The target was RaiA, a ribosome-associated translation inhibitor from a Schekmanbacteria bacterium. Its binding site was made mostly of loops, with contributions from strands and a helix, and the binder was a nanobody. All structures and binding changes described here were computed from predicted interfaces, and none was measured.

The target sequence was: MQVKIQGRQIELTEALKNHVNKKLEKLKKYTDNILNASVVLSVQKYRQFAEITVHVDDQIMIGKSETNDMYVSIDQCVEKIETQLKKRKARYHSSKKKETSEKKSSESIVEKS

The starting nanobody was: QVQLQESGGGLVQAGGSLRLSCTTSGLISSINSLSWFRQAPGEEREFVGAIGVSDGDTDYADSVKGRFTISRDNAKNTFYLQMNSLKTEDTAVYYCAALARTPSNSSLLRPYWGQGTQVTVSS

Predicted complex (target, then binder):
């Protein structure tokens, strides 16, 4: 998984980078198909905004959060993306089962030809 | 570039009061805002409150509004968390933190943390 982290009005410390990477690693339990993740961390006064965009195959999943603690904002973004990945995993299993049936039907037609 | 040290933690009965102190040192002119956080064992760190250095504007977590107050003593480079009407749920290690401008780019802010002070509220 390729991760890009951008800070706006905030310096990216090693602690922040490590926290982001640790939380993003949790997403791997839902899929092996994460292509990349883009993370934007910004501060206005003491309000701390995080936005995480995850590309899975041809889908884009976005989590946004703004709190008074950057670590909380990051965690909430990841939780929102986890919810989307759980829903995608359920749909993927249904779609894969349906695609396999369609593929078998197509292969039978070709064989008769 | 900024050093923070908490003090004033201890054991207090529910309904009681306690005042925490955070002494700042180093490049204190670079500090943009000062905050209090807390963390109970096995839980994630929770925001408690903050004060903007230039405007004095304060903000507090909903769980402590009306009970906790942040104040400053600029002569001592110290800011405080006054905790009133304490509950057992307030038991945690309390950390002070600063968002401070970086030396190379005053438009960028960097977080600095203290080491924490234990607050225990008994029933």
């Amino acid at each position: 998984m390729q991760v890009k982290i951008q800070g706006r009005q905030i310096e990216l410390t090693e602690a922040l980078k490590n926290h982001v990477n640790k939380k993003l690693e949790k997403l791997k339990k839902y899929t092996d198909n994460i292509l990349n993740a883009s993370v934007v961390l910004s501060v206005q006064k003491y309000r701390q905004f995080a936005e995480i965009t995850v590309h899975v195959d041809d889908q884009i999943m976005i989590g946004k959060s703004e709190t008074n603690d950057m670590y909380v904002s990051i965690d909430q973004c990841v939780e929102k993306i986890e919810t989307q990945l759980k829903k995608r995993k359920a749909r993927y299993h249904s779609s894969k089962k349906k695609e396999t049936s369609e593929k078998k039907s197509s292969e039978s037609i070709v064989e008769k030809s | 570039q900024v050093q923070l040290q908490e003090s004033g933690g201890g054991l207090v009965q529910a309904g009681g009061s306690l005042r925490l102190s955070c002494t700042t040192s180093g490049l204190i002119s670079s500090i943009n805002s000062l905050s209090w956080f807390r963390q109970a064992p096995g839980e994630e760190r929770e925001f408690v409150g903050a004060i903007g250095v230039s405007d004095g504007d304060t903000d507090y977590a909903d769980s402590v509004k009306g009970r906790f107050t942040i104040s400053r003593d600029n002569a001592k480079n110290t800011f405080y968390l006054q905790m009133n009407s304490l509950k057992t749920e307030d038991t945690a290690v309390y950390y002070c933190a600063a968002l401070a401008r970086t030396p190379s780019n005053s438009s960028l802010l960097r977080p600095y943390w203290g080491q924490g002070t234990q607050v225990t509220v008994s029933s």

Residues are numbered sequentially along each chain, not by an antibody scheme. At the start, the binder's CDR3 lay along the target's Q9 to E11 loop: L108 rested on Q9, L109 made backbone hydrogen bonds with Q9 and E11, and R110 formed a salt bridge with E11. The binder's S33, A50 and D59 surrounded target Y46, while its D55 and D57 paired with target K45, and D59 with target R47. In the framework, F47 lay against target N68, F37 and R45 met target D69, and E44 sat near the like-charged target D75.

Once A50→Y and L109→F were introduced, the predicted interaction weakened relative to the starting design. Binder A50, in CDR2, had rested against target Y46, and L109 had held the CDR3 backbone to the target loop. The variant could not be placed reliably. Either aromatic ring may have been too bulky for its space, and neither was kept.

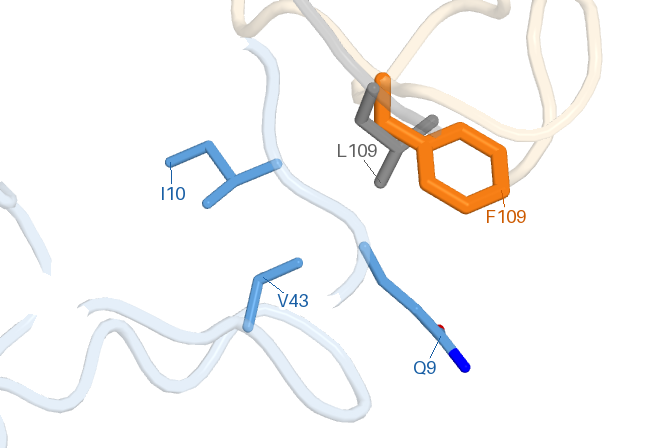
L109→F near target Q9, I10 and V43, with the old side chain in gray, the new one in orange and the target's residues in blue. Only one of the repeated predictions is pictured each time, with dashes for its possible hydrogen bonds; a bond that most other predictions lack is treated as absent in the text.

The next design tried N32→E in CDR1 with L109→I, and modelled binding rose. I109 preserved the backbone bonds and also lay against target V43, a natural partner for an aliphatic side chain. E32, like the asparagine, only grazed target K45. Elsewhere, binder S33 gained a hydrogen bond to the K45 backbone, and binder L99 settled against target Q48. The credit could not be divided between the mutations, and both were carried forward.

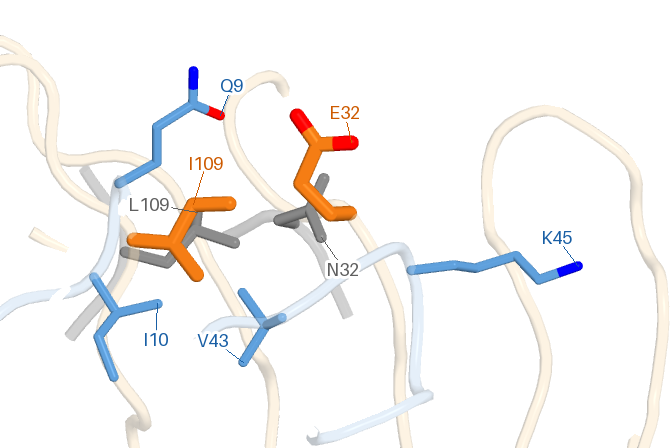
L109→I and N32→E with target Q9, I10, V43 and K45.

The P111→N variant was predicted to associate far less readily than the best design so far. This CDR3 proline had no lasting contact with the target, and the variant had no dependable pose, so contacts did not explain the loss. A change in loop shape was one possibility. P111 stayed.

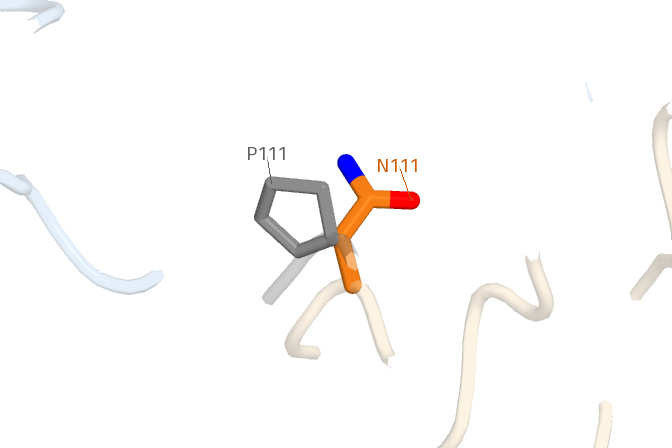
P111→N, with no target residue close enough to be drawn.

In the modelled complex, the G52→S variant bound about as favorably as the best design so far. The CDR2 glycine had only skimmed target K45 and Y46, whereas serine pressed against both. However, binder D57 lost its salt bridge with K45, which may have offset the closer fit. The mutation was not adopted.

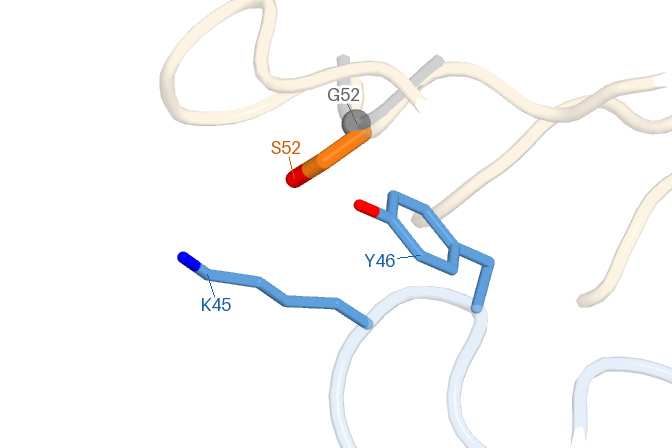
G52→S beside target K45 and Y46.

Upon I109→L and P111→N, the complex was predicted to form less readily. Leucine kept both the backbone bonds and the contact with target V43, so that contact was not unique to isoleucine. N111 now donated or accepted a hydrogen bond at target Q48, while binder L99 shifted from Q48 to V43. These contacts gave no clear reason for the decline, and the pair was dropped.

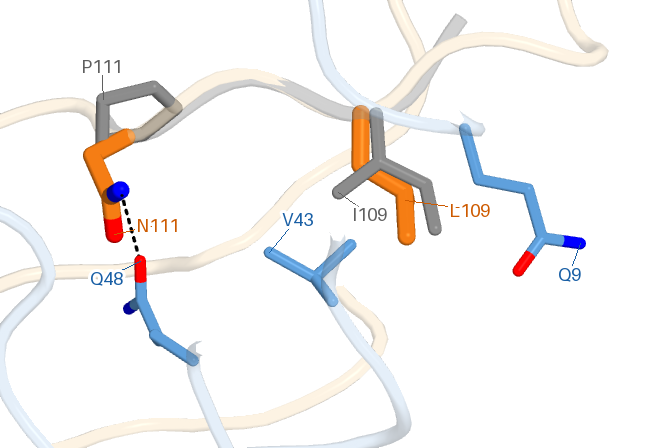
I109→L and P111→N with target Q9, V43 and Q48.

With D59→E and I109→L, computed affinity fell far below that of the best design so far. Binder D59 had been lying against target Y46, and glutamate carries the same charge one carbon farther out. That reach may have been awkward, but there was no trustworthy pose to inspect and position 109 had changed too. Both mutations were discarded.

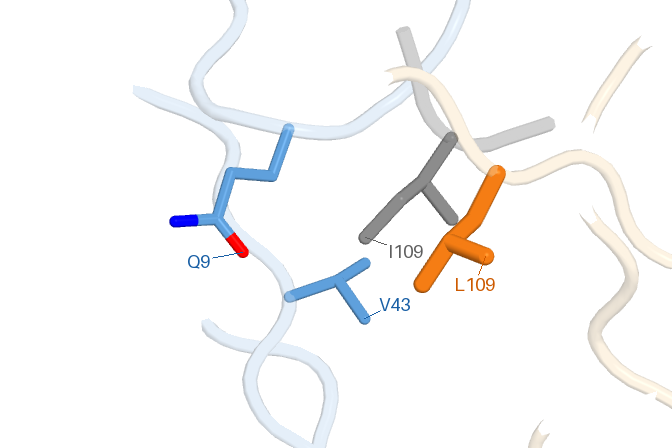
I109→L near target Q9 and V43.

Once S33→R was introduced, the predicted interaction weakened sharply, and no convincing pose emerged. The small CDR1 serine had fitted against target K45 and Y46 while hydrogen bonding to the K45 backbone. Arginine probably needed more room, and it would also have brought positive charge toward target K45 and R47. Serine was retained.

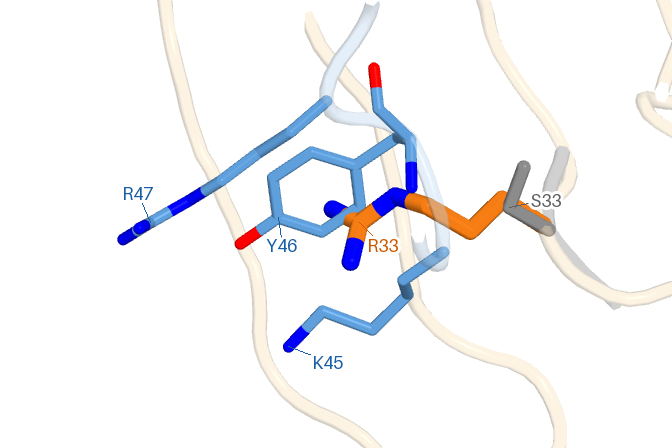
S33→R, laid onto the earlier design's pose, near target K45, Y46 and R47.

When N105→S and L108→I were tried in CDR3, modelled binding rose. Position 105 had no stable target contact with either residue. L108 had touched only target Q9, but I108 spread across Q9, I10 and E11, although binder L99 lost its contact with target Q48. Isoleucine branches close to the backbone, which may have suited this loop, but its effect was not isolated. The pair became part of the best design so far.

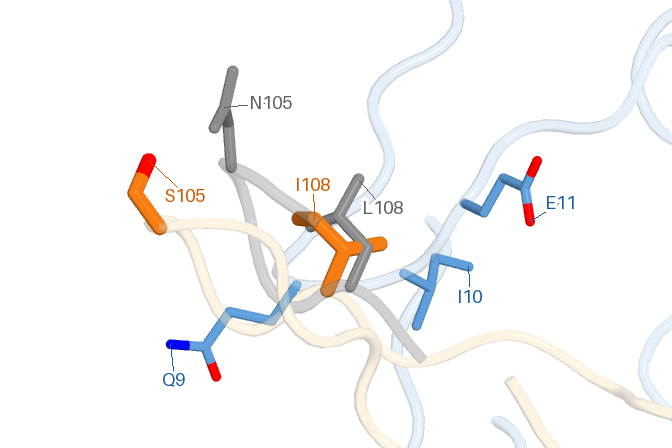
L108→I and N105→S with target Q9, I10 and E11.

The L99→Y variant was computed to associate far less readily. This CDR3 leucine had lightly brushed target V43, K45, Y46 and Q48, whereas tyrosine lay against Q48 and hydrogen bonded to it. The contacts alone did not account for the loss, though the ring may have strained its surroundings. An added hydrogen bond was no guarantee of improvement, and L99 stayed.

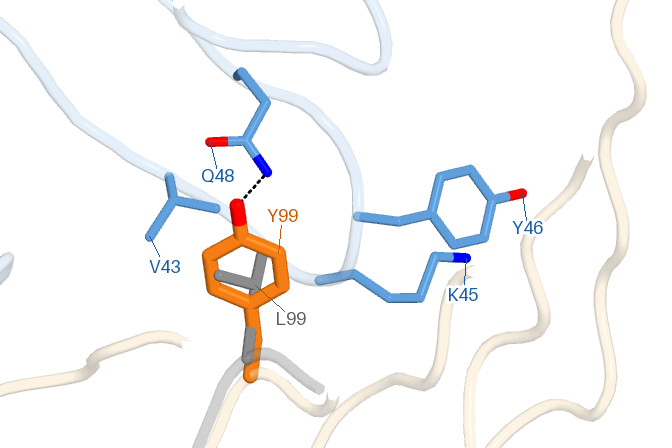
L99→Y among target V43, K45, Y46 and Q48.

In the model, the variant carrying R101→K and I109→R bound far less favorably than the best design so far and found no reliable placement. Binder R101 had made no persistent target contact, whereas I109 sat on the hydrophobic target V43. Putting a long, charged side chain there seemed the likelier cause, although the two mutations were not separated. Neither was kept.

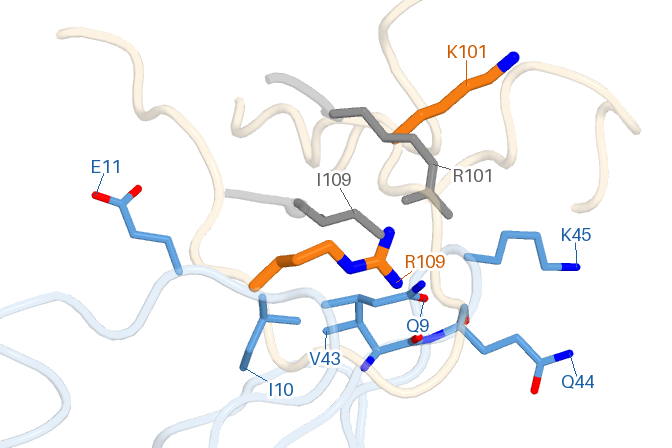
I109→R and R101→K, laid onto the earlier design's pose, near target Q9, I10, E11, V43, Q44 and K45.

Upon S33→L and I109→L, the complex was expected to form much less readily, and its geometry was uncertain. Leucine at binder position 33 has no hydroxyl to offer the target K45 backbone and is considerably larger than serine. Together with the arginine result, this suggested a tight, polar niche, though I109→L may have contributed. The pair was set aside.

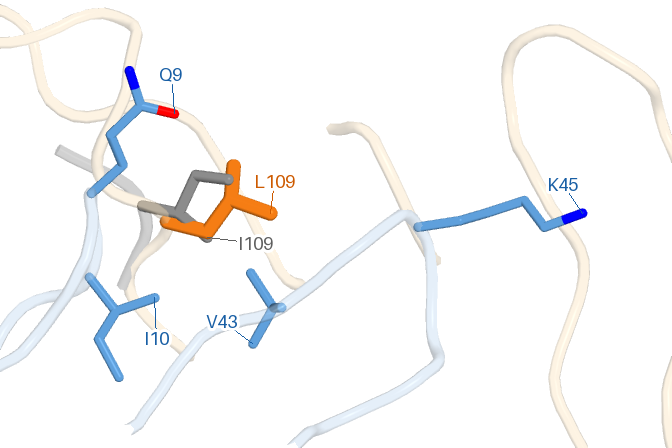
I109→L, laid onto the earlier design's pose, near target Q9, I10, V43 and K45.

For G52→N with T58→S, both in CDR2, predicted affinity was greatly diminished. N52 pressed on target K45 and Y46 and hydrogen bonded to the Y46 backbone, while position 58 remained at the fringe of Y46. Binder S33, however, lost its hold on K45, and binder D57 lost its salt bridge. Both replacements for G52 had thus coincided with the loss of that bridge, suggesting that a side chain here interfered with the grip on K45. These mutations were not retained.

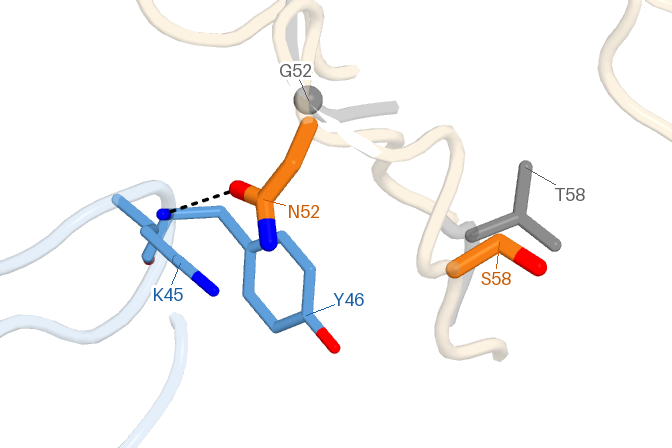
G52→N and T58→S beside target K45 and Y46.

Once D55→W, T58→F and I108→Y were introduced, the modelled interaction weakened greatly. Tryptophan removed an acid that had paired with target K45, phenylalanine added bulk near target Y46, and tyrosine replaced the compact side chain on the target's Q9 to E11 loop. With no credible pose, the loss could not be assigned to any one of them, and all were dropped.

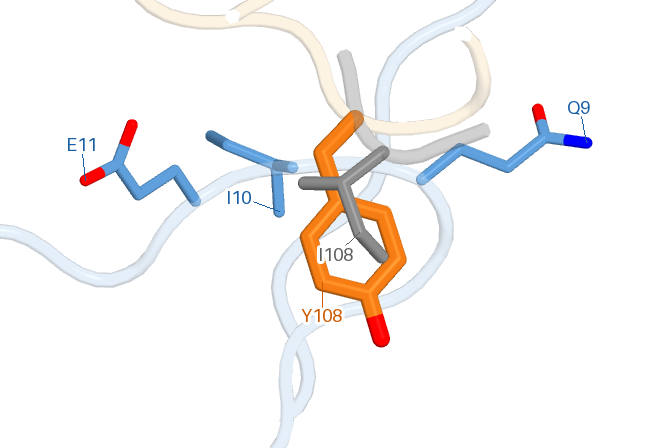
I108→Y near target Q9, I10 and E11.

Another design tried I51→Y with I108→L, and predicted binding held about steady. Binder position 51, in CDR2, stayed only marginally in touch with target Y46. L108 covered target Q9 and I10 but not E11. Binder L99 regained target Q48, while binder S33 no longer nestled against target K45. Leucine therefore appeared workable at 108, at least in this combination, but the best design so far was unchanged.

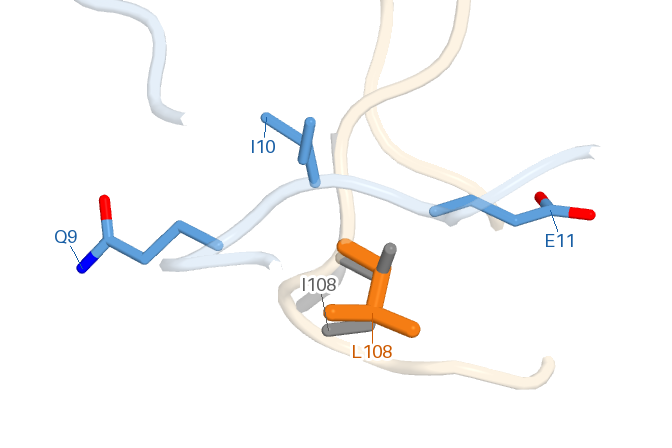
I108→L with target Q9, I10 and E11.

The variant with E32→N, D55→N and L99→V was predicted to associate far less readily, and it had no well-defined pose. Binder E32 and L99 had touched the target only lightly, but D55 had formed a salt bridge with target K45. Removing two negative charges near that lysine plausibly cost attraction, though the shorter valine could also have mattered. None of the three was carried forward.

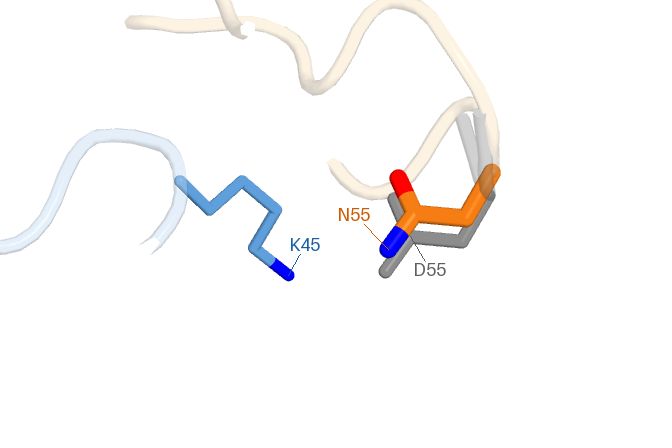
D55→N, laid onto the earlier design's pose, near target K45.

In the computed complex, the variant combining D57→E, R110→K and P111→Q bound more favorably than the best design so far. E57 kept the salt bridge with target K45 but lacked the aspartate's hydrogen bond to target Y46. K110 still rested on target E11, without the arginine's salt bridge, and Q111 just reached target Q48. The contacts did not explain the gain, but the result showed that proline was not essential at 111. All three mutations were kept.

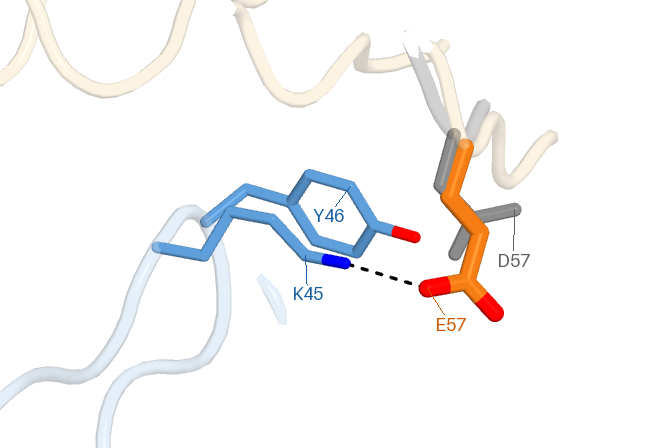
D57→E beside target K45 and Y46.

Upon S107→G, the complex was predicted to form more readily. Both serine and glycine at this CDR3 position made only glancing contact with target Q9, so no new interaction accounted for the gain. Glycine allows backbone angles that other residues resist, and it may have eased the approach of binder I108 and I109 to the target. The mutation was carried forward.

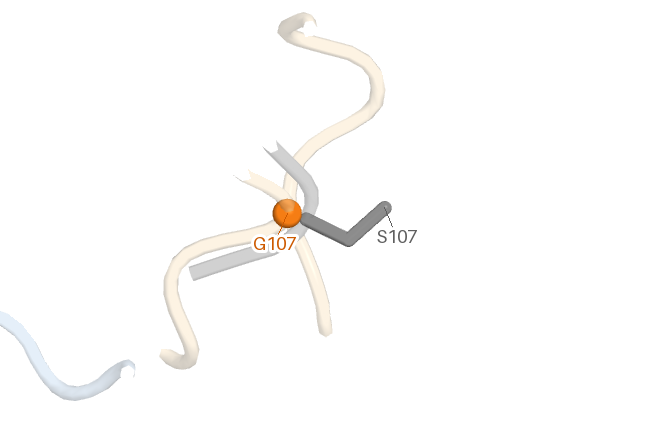
S107→G, with no target residue near enough to be drawn.

With D59→Q, computed affinity stayed about level with the best design so far. Binder D59 had been lying on target Y46 and pairing with target R47. Glutamine kept the Y46 contact and exchanged the salt bridge for a hydrogen bond to target N68. Neither the charge nor the short side chain seemed indispensable, so length alone was unlikely to explain the earlier D59→E result. D59 was left in place.

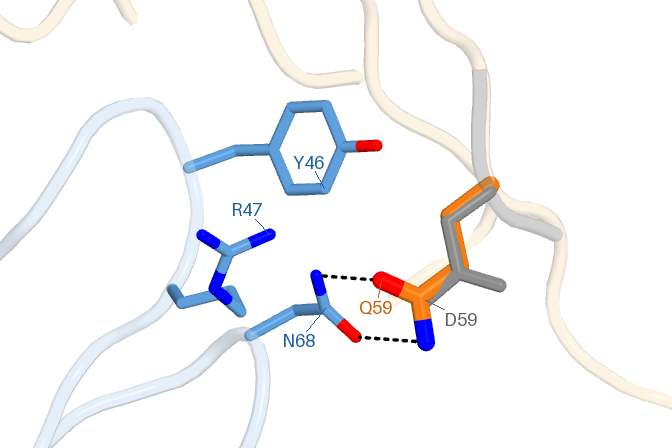
D59→Q with target Y46, R47 and N68.

The best design overall was the one completed by S107→G, which also carried N32→E, D57→E, N105→S, L108→I, L109→I, R110→K and P111→Q. It was predicted to bind far better than the starting nanobody, with a confidently modelled interface.

Its sequence was: QVQLQESGGGLVQAGGSLRLSCTTSGLISSIESLSWFRQAPGEEREFVGAIGVSDGETDYADSVKGRFTISRDNAKNTFYLQMNSLKTEDTAVYYCAALARTPSSSGIIKQYWGQGTQVTVSS

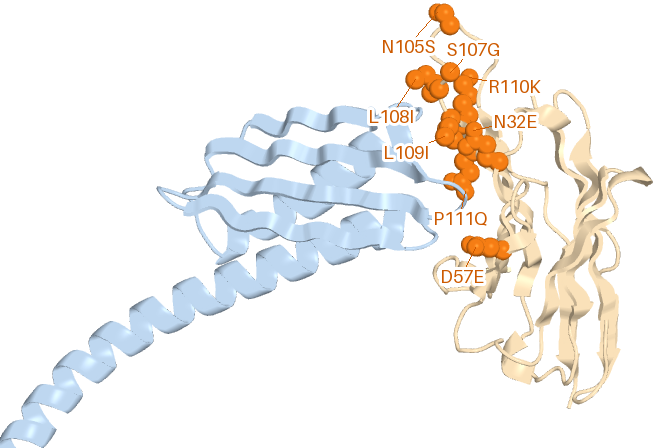
The whole final complex, with the target in pale blue, the binder in pale orange and the side chains that differ from the start as orange spheres.

The predictions favored a binder that held two patches of this target. Along the target's Q9 to E11 loop, they favored aliphatic side chains at binder positions 108 and 109, with isoleucine at both in the best design, and backbone hydrogen bonds from 109. A glycine at 107 helped, and position 110 could do without its salt bridge. Around target K45 and Y46, they favored a small, polar S33, acids at 55 and 57, little bulk at 50 and 52, and aspartate or glutamine at 59. The framework contacts of F37, R45 and F47 with target N68 and D69 persisted but were never varied.

The predictions argued against large side chains at binder position 33, tyrosine at 99 and, on its own, asparagine at 111. Less certainly, because these came in combinations, they disfavored aromatic rings at 50, 108 or 109, arginine at 109, and loss of the acid at 55. Overall, they favored modest changes that preserved the backbone pairing and the grip on target K45 over larger side chains that added contacts.